A Minibinder for 7,8-Dihydroneopterin Aldolase: Seventeen Positions' Worth of Chemistry, One Mutation at a Time(Please discard the title line above, which is wrong; the document starts here.)

Side-Chain Choices in a Minibinder for 7,8-Dihydroneopterin Aldolase

The target is bacterial 7,8-dihydroneopterin aldolase.

Target sequence: MDTRDDIGHIRLSGITAIGHHGVLDSEKQNGQPFVVDVDLSVPLETRSDQLSDTVNYAVLAQGVVEEIQGEPVDLIETLAGRIADRCLAAAGTTPSVGQAVEVTVHKPHAPVGVTLSDVAIVIRRNRTCQ

Starting binder sequence, the first baseline: SGESLRRFRELLRALEEVADALERDPEDPGLNERLWELFIELGARAAGDEERFRMLEPVVERVVEKAPQNANFLEFVVRHLKAALEAARQ

Structure prediction before any mutation:
Amino acid sequence: MDTRDDIGHIRLSGITAIGHHGVLDSEKQNGQPFVVDVDLSVPLETRSDQLSDTVNYAVLAQGVVEEIQGEPVDLIETLAGRIADRCLAAAGTTPSVGQAVEVTVHKPHAPVGVTLSDVAIVIRRNRTCQ
Amino acid sequence: SGESLRRFRELLRALEEVADALERDPEDPGLNERLWELFIELGARAAGDEERFRMLEPVVERVVEKAPQNANFLEFVVRHLKAALEAARQ
């Protein structure tokens, strides 16, 4: 196991947009705010000071917004999976050791029948080397 | 800039106006969507900006009183903005 490169975390917190995901007709029709947190584990280059040598976090955040605003799905697990794949793709097309992403999707305005402060799903997806 | 801050204040006023309308019609989907849109933009403009956060926080308190069905979302985002400001001062 080679540990010579630093593995870092790029964290984006509170990415917010309106989406129409959910099983209820009201969710599909009216939408709701979704809040997404991303923790992307990648090898980091800290000495070159070159944007081309790192993950562009602005591109990453915009990609997350695009998934929230994209074609509705029924389950936030499905949305979280799409976001995870989008984030791993933004990290590059060549897999490397230690690439992983943790995605949290929050529905703070979810139309559930009880009082609660948040509904969220957390997934962790590792990049598979081939 | 002064124009950027003036726009921020305009958005704060718009947020309160929508909250007033929601107090009268809490279930209106268009008013709720407008509230969310305004608040998302305000949150983005307040991110990492302590002055704007201090302007936003008391407005959110008033909006929550008028449109409590939105309290979870609004308070959730305020907590995120506050945590981000505190982390930046480390």

Structures and outcomes alike are computed here: each verdict reflects a predicted interface, not a measured affinity.

1. The first step is p.Asn72Leu, on helix 4 of the binder. Its predicted effect is strongly negative, and the baseline stays as it was. In the baseline, the side chain of binder Asn72 hydrogen-bonds to the backbone of target Leu116 and lies against target Ser117. The model does not place Leu72 with confidence, so its new contacts cannot be described. A likely reason for the loss is polarity: leucine's side chain cannot form a hydrogen bond.

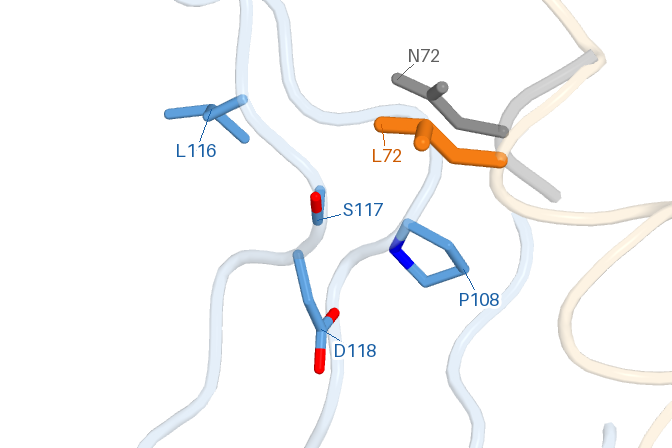
Close-up of p.Asn72Leu, with the old side chain in gray, the new one in orange and target residues Pro108, Leu116, Ser117 and Asp118 in blue. In every panel, a dashed line is a polar contact in that particular model; the text goes by what most predictions agree on, which may be fewer bonds.

2. The same binder position now takes an aromatic residue, p.Asn72Tyr. Again the predicted effect is strongly negative, and Asn72 is kept. The contacts at stake are those with target Leu116 and Ser117, and Tyr72 is not placed confidently either. Tyrosine can hydrogen-bond, so lost polarity alone would not explain this result. Its much greater bulk may be the problem.

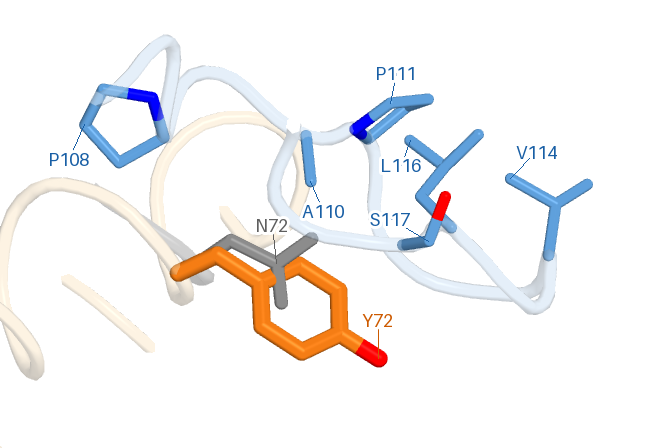
Close-up of p.Asn72Tyr, with target residues Pro108, Ala110, Pro111, Val114, Leu116 and Ser117.

3. Further along helix 4, the mutation is p.His80Arg. The predicted effect is strongly positive, and Arg80 is carried forward in a new baseline. Binder His80 only rests against target Gly14, whereas Arg80 hydrogen-bonds to target Ser13 and forms a salt bridge with target Asp37. Elsewhere, binder Phe76 gains contact with target Asp118, while Asn72 loses its contact with Ser117. The simplest inference is one of charge: a positive side chain suits the acidic Asp37.

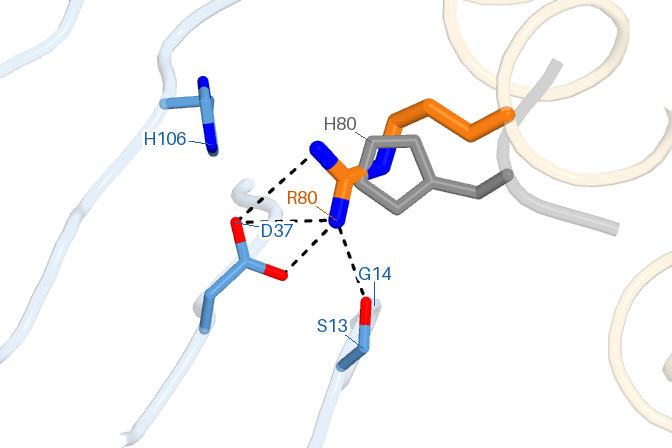
Close-up of p.His80Arg, with target residues Ser13, Gly14, Asp37 and His106.

4. With arginine now in the baseline, p.Arg80Met replaces it with a long but uncharged side chain. This step has a strongly negative predicted effect, so Arg80 remains. The hydrogen bond to target Ser13 and the salt bridge with Asp37 both disappear. Met80 lies against target Gly14 and Val35 instead, and binder Asn72 touches Ser117 again. These nonpolar contacts apparently do not make up for the missing charge.

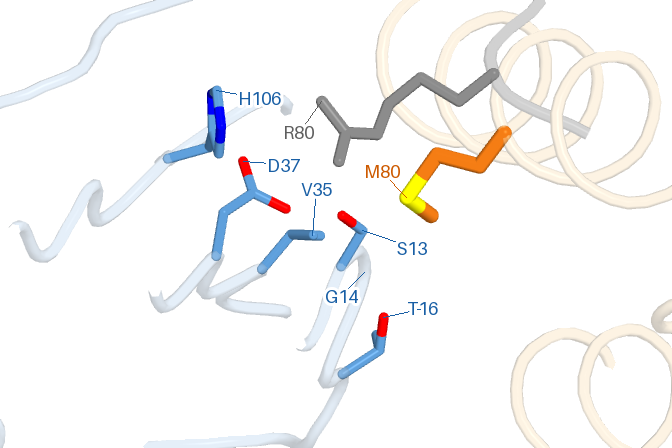
Close-up of p.Arg80Met, with target residues Ser13, Gly14, Thr16, Val35, Asp37 and His106.

5. On helix 2, p.Trp36Tyr exchanges one aromatic residue for another. The predicted effect is strongly negative, and Trp36 stays in the baseline. Binder Trp36 covers target Ile18, Gly31, Gln32, Pro33 and His109. Tyr36 keeps Ile18, Pro33 and His109, and adds a hydrogen bond to His109, but it no longer reaches Gly31 or Gln32. Binder Ile40 also loses its contact with Ile18. Tyrosine's smaller aromatic surface probably matters more here than the hydrogen bond it gains.

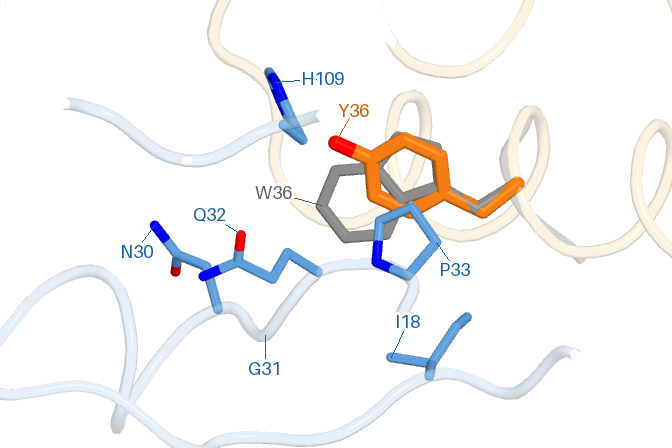
Close-up of p.Trp36Tyr, with target residues Ile18, Asn30, Gly31, Gln32, Pro33 and His109.

6. The next mutation, p.Asn70Thr, lies near the start of helix 4. Its predicted effect is strongly negative, and the baseline is unchanged. In the starting design, binder Asn70 hydrogen-bonds to target His109, but in the current baseline it makes only slight contact there. Thr70 has no lasting contact with the target. Losing so small a contact does not readily explain so large an effect, and the cause remains open.

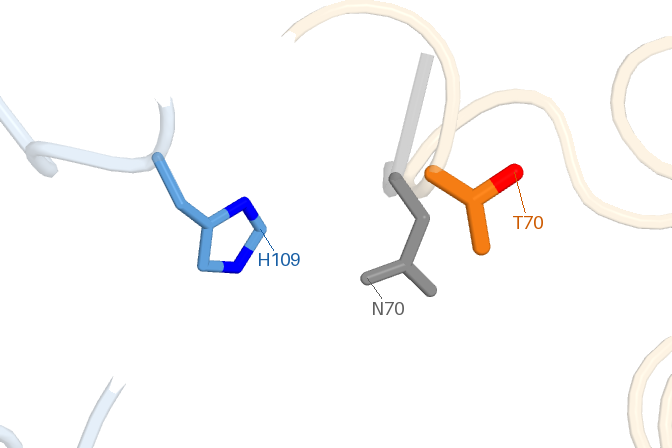
Close-up of p.Asn70Thr, with target residue His109.

7. On helix 2, p.Glu33Asn shortens an acidic side chain and removes its charge. The predicted effect is neutral, and Glu33 is retained. Binder Glu33 just grazes target Ile18. Asn33 gives up that touch, and its side chain hydrogen-bonds to the backbone of target Asn30. The new bond brings no visible gain, perhaps because one polar contact is simply traded for another weak one.

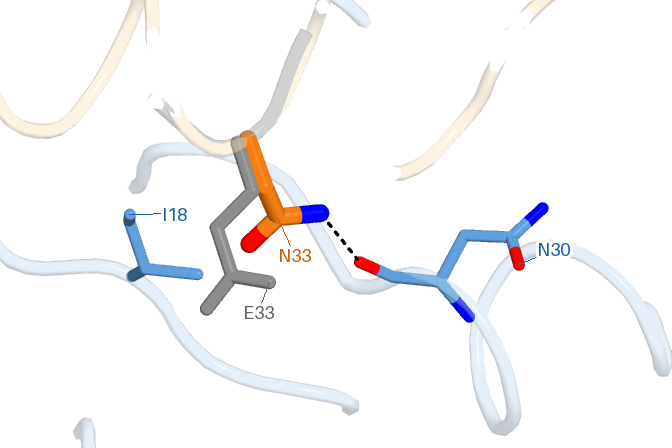
Close-up of p.Glu33Asn, with target residues Ile18 and Asn30.

8. The mutation p.Phe76Tyr, on helix 4, adds a hydroxyl group to an aromatic ring. The predicted effect is negative, though not among the largest, and Phe76 stays. Binder Phe76 sits against target Val35, His106, Pro108 and Asp118. Tyr76 keeps the first three and gains a hydrogen bond to His106, but loses Asp118. One possible reason is that the added polar group fits poorly in a largely nonpolar contact.

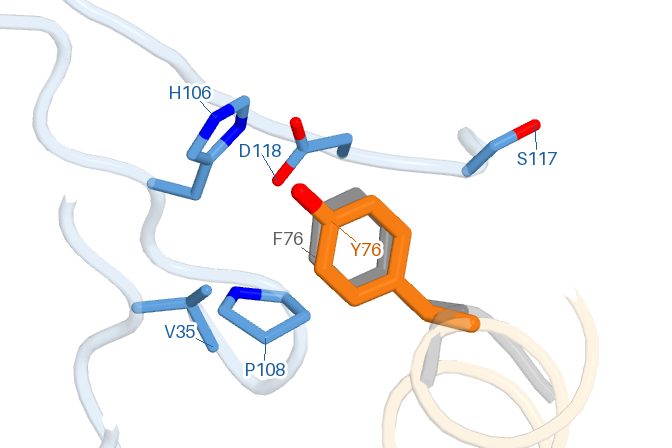
Close-up of p.Phe76Tyr, with target residues Val35, His106, Pro108, Ser117 and Asp118.

9. Position 33 on helix 2 is changed again, by p.Glu33Gln. The predicted effect is neutral, and the baseline keeps Glu33. Like the glutamate, Gln33 makes only a fleeting contact with target Ile18, and it adds an equally slight one with Asn30. Glutamine is close to glutamate in size but has no charge, so the negative charge at this position seems to contribute little.

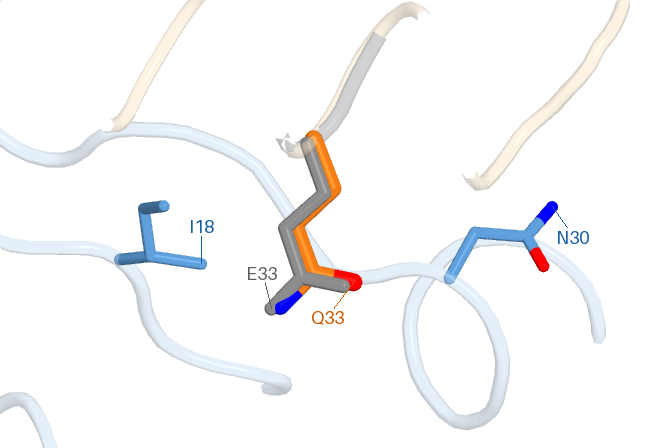
Close-up of p.Glu33Gln, with target residues Ile18 and Asn30.

10. In p.Trp36Thr, the large aromatic residue on helix 2 gives way to a small polar one. A strongly negative predicted effect follows, and Trp36 is kept. Thr36 still touches target Ile18 and Pro33 but loses Gly31, Gln32 and His109, and binder Ile40 again loses Ile18. There are gains elsewhere: the side chain of binder Asn72 hydrogen-bonds to the backbone of target Pro108, and Phe73 meets Val35. They do not offset the loss, which probably reflects threonine's small size.

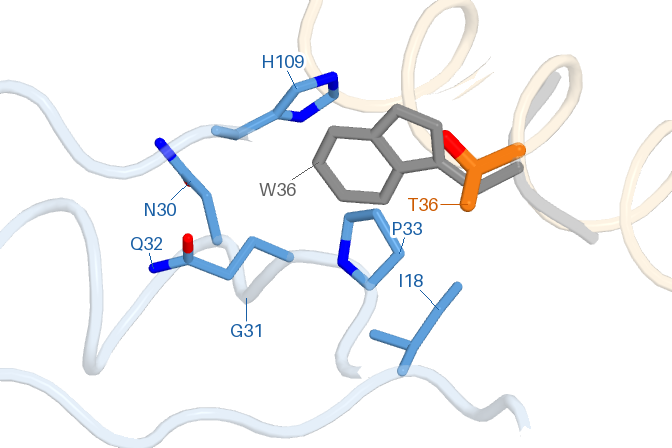
Close-up of p.Trp36Thr, with target residues Ile18, Asn30, Gly31, Gln32, Pro33 and His109.

11. One turn along helix 2 comes p.Ile40Met, a swap between two nonpolar residues. The predicted effect is negative, at a moderate size, and Ile40 stays in the baseline. Both side chains lie against the same target residues, Thr16, Ala17 and Ile18. The list of contacts therefore does not explain the result. Methionine's greater flexibility may be a factor, but that is only a suggestion.

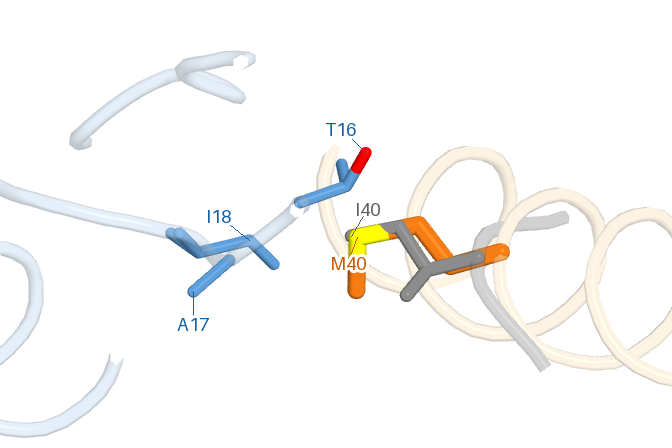
Close-up of p.Ile40Met, with target residues Thr16, Ala17 and Ile18.

12. Returning to helix 4, p.Arg80Asn puts a short, neutral polar side chain in place of arginine. The predicted effect is strongly negative, and Arg80 is kept. The bonds to target Ser13 and Asp37 are lost, and Asn80 makes no lasting contact with the target, although binder Asn72 touches Ser117 again. Polarity alone seems insufficient here; asparagine lacks both arginine's charge and its length.

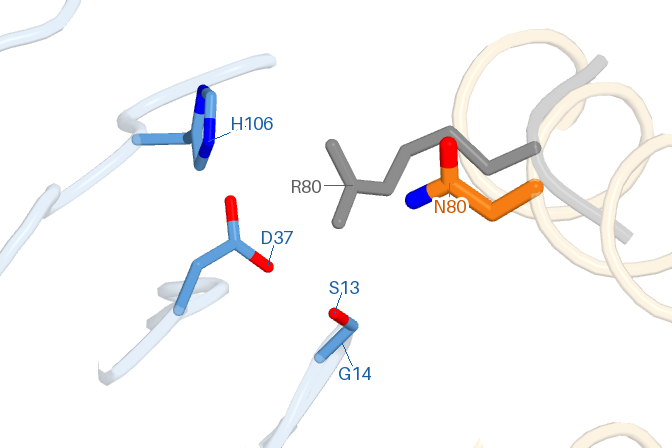
Close-up of p.Arg80Asn, with target residues Ser13, Gly14, Asp37 and His106.

13. The mutation p.Phe73Leu, also on helix 4, replaces an aromatic ring with a smaller nonpolar side chain. Its predicted effect is strongly negative, so Phe73 remains. Binder Phe73 rests against target Thr16, Pro33 and Pro108. Leu73 keeps both prolines but no longer meets Thr16. Since both residues are nonpolar, the loss likely comes from leucine's smaller size, its missing ring, or both.

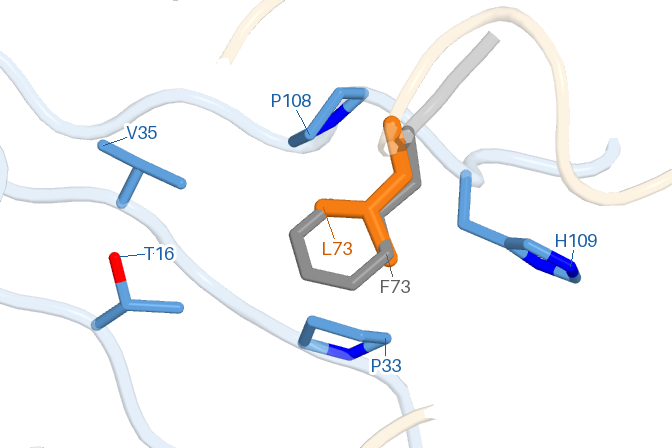
Close-up of p.Phe73Leu, with target residues Thr16, Pro33, Val35, Pro108 and His109.

14. At the beginning of helix 4, p.Gln69Tyr introduces a large aromatic side chain. The predicted effect is neutral, and Gln69 stays. The backbone of binder residue 69 hydrogen-bonds to target His109 before and after the change, while the tyrosine side chain also lies against His109. The bond that matters most here may be the one the side chain does not make, which would explain why the swap changes little.

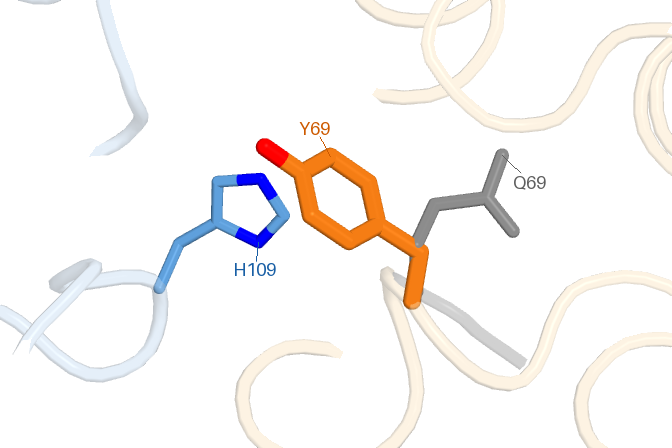
Close-up of p.Gln69Tyr, with target residue His109.

15. Near the binder's first residue, on helix 1, p.Gly2Glu adds a negative charge. The predicted effect is neutral, and Gly2 is kept. Neither residue has a lasting contact with the target, which fits the absence of any clear change.

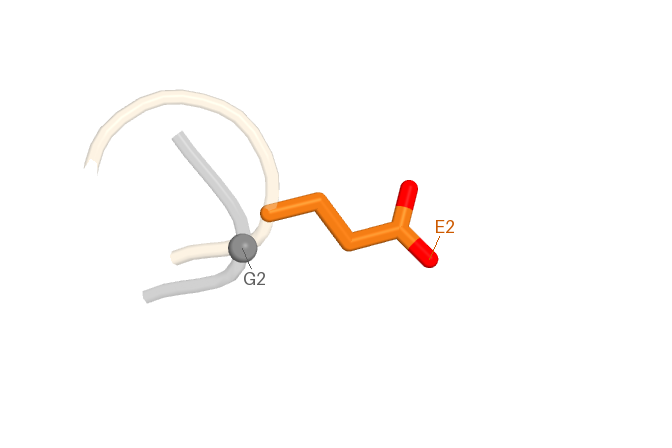
Close-up of p.Gly2Glu, with no target residue close enough to be drawn.

16. Position 33 on helix 2 now receives an aromatic residue, p.Glu33Tyr. The predicted effect is positive, and Tyr33 joins Arg80 in the new baseline. Where binder Glu33 only grazes target Ile18, Tyr33 lies firmly against it. Binder Phe76 loses its contact with Asp118, evidently without cancelling the benefit. A large aromatic surface probably suits the nonpolar Ile18 better than the small or polar side chains seen here before.

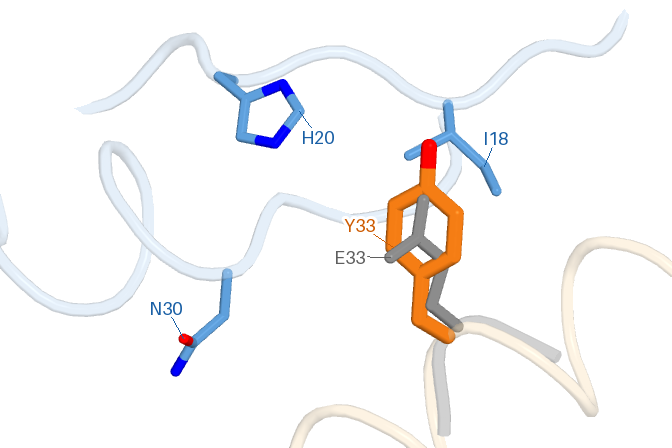
Close-up of p.Glu33Tyr, with target residues Ile18, His20 and Asn30.

17. On helix 3, p.Glu65Arg reverses a charge. The predicted effect is neutral, and Glu65 is retained. Neither side chain has a lasting contact with the target, so this part of the binder seems to lie outside the interface, where even a reversed charge matters little.

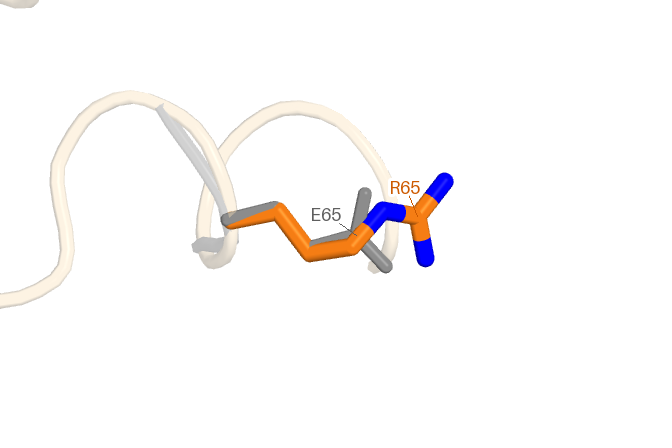
Close-up of p.Glu65Arg, with no target residue close enough to be drawn.

18. The mutation p.Gly30Ala adds a single methyl group on helix 2, beside binder Pro29, which touches target Asn30. The predicted effect is neutral, and Gly30 stays. Neither glycine nor alanine at binder position 30 has a lasting contact with the target, in keeping with the flat result.

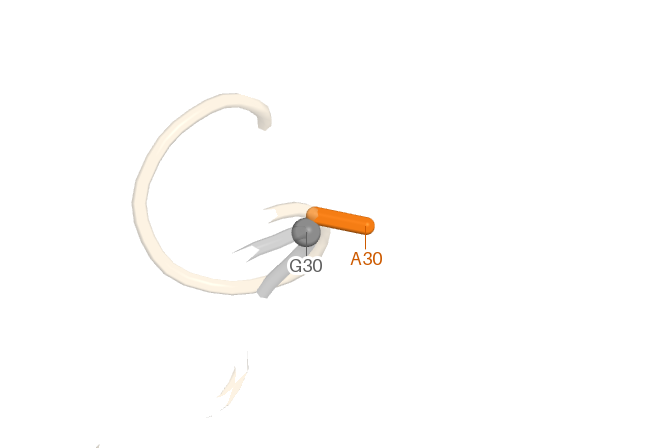
Close-up of p.Gly30Ala, with no target residue close enough to be drawn.

The overall best design is therefore the starting binder with p.Glu33Tyr/p.His80Arg. Its predicted effect against the start is strongly positive, and its modelled interface is confident.

Final binder sequence: SGESLRRFRELLRALEEVADALERDPEDPGLNYRLWELFIELGARAAGDEERFRMLEPVVERVVEKAPQNANFLEFVVRRLKAALEAARQ

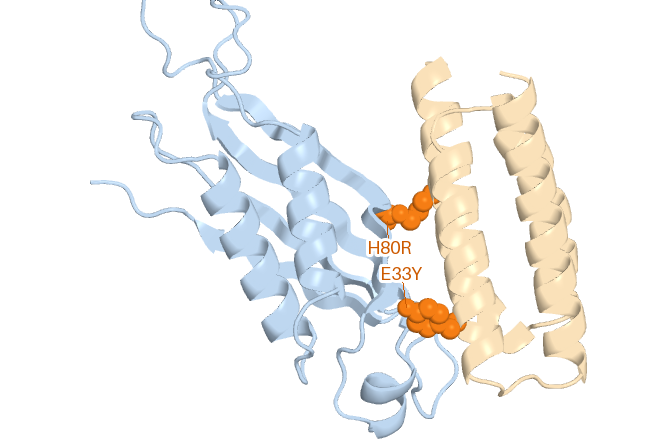
The whole final complex, with the target in pale blue, the binder in pale orange, and the side chains that differ from the start, Tyr33 and Arg80, as orange spheres.

What this target wants from a binder, as far as the predictions go, is a nonpolar, largely aromatic face with polar contacts at chosen points. On helix 2, they favor a full-sized tryptophan at binder position 36, against target Ile18, Gly31, Gln32, Pro33 and His109; neither tyrosine nor threonine replaces it. Isoleucine is preferred to methionine at position 40, for reasons the contacts do not show. At position 33, tyrosine against Ile18 is favored over glutamate, asparagine and glutamine.

On helix 4, phenylalanine is favored at positions 73 and 76: leucine falls short at the first, and tyrosine's added hydroxyl does not help at the second. Position 80 calls for arginine, whose positive charge can pair with target Asp37; histidine, methionine and asparagine all fare much worse. Position 72 favors asparagine, which bonds to the backbone of Leu116, over leucine or tyrosine. Asparagine is also preferred to threonine at position 70, though the reason is unclear. Position 69 accepts glutamine or tyrosine, since its backbone makes the bond to His109.

The predictions advise against trimming the large nonpolar side chains, removing the charge at position 80, or counting on a new hydrogen bond to repay lost contact. Changes at positions 2, 30 and 65, away from lasting target contact, are expected to matter little.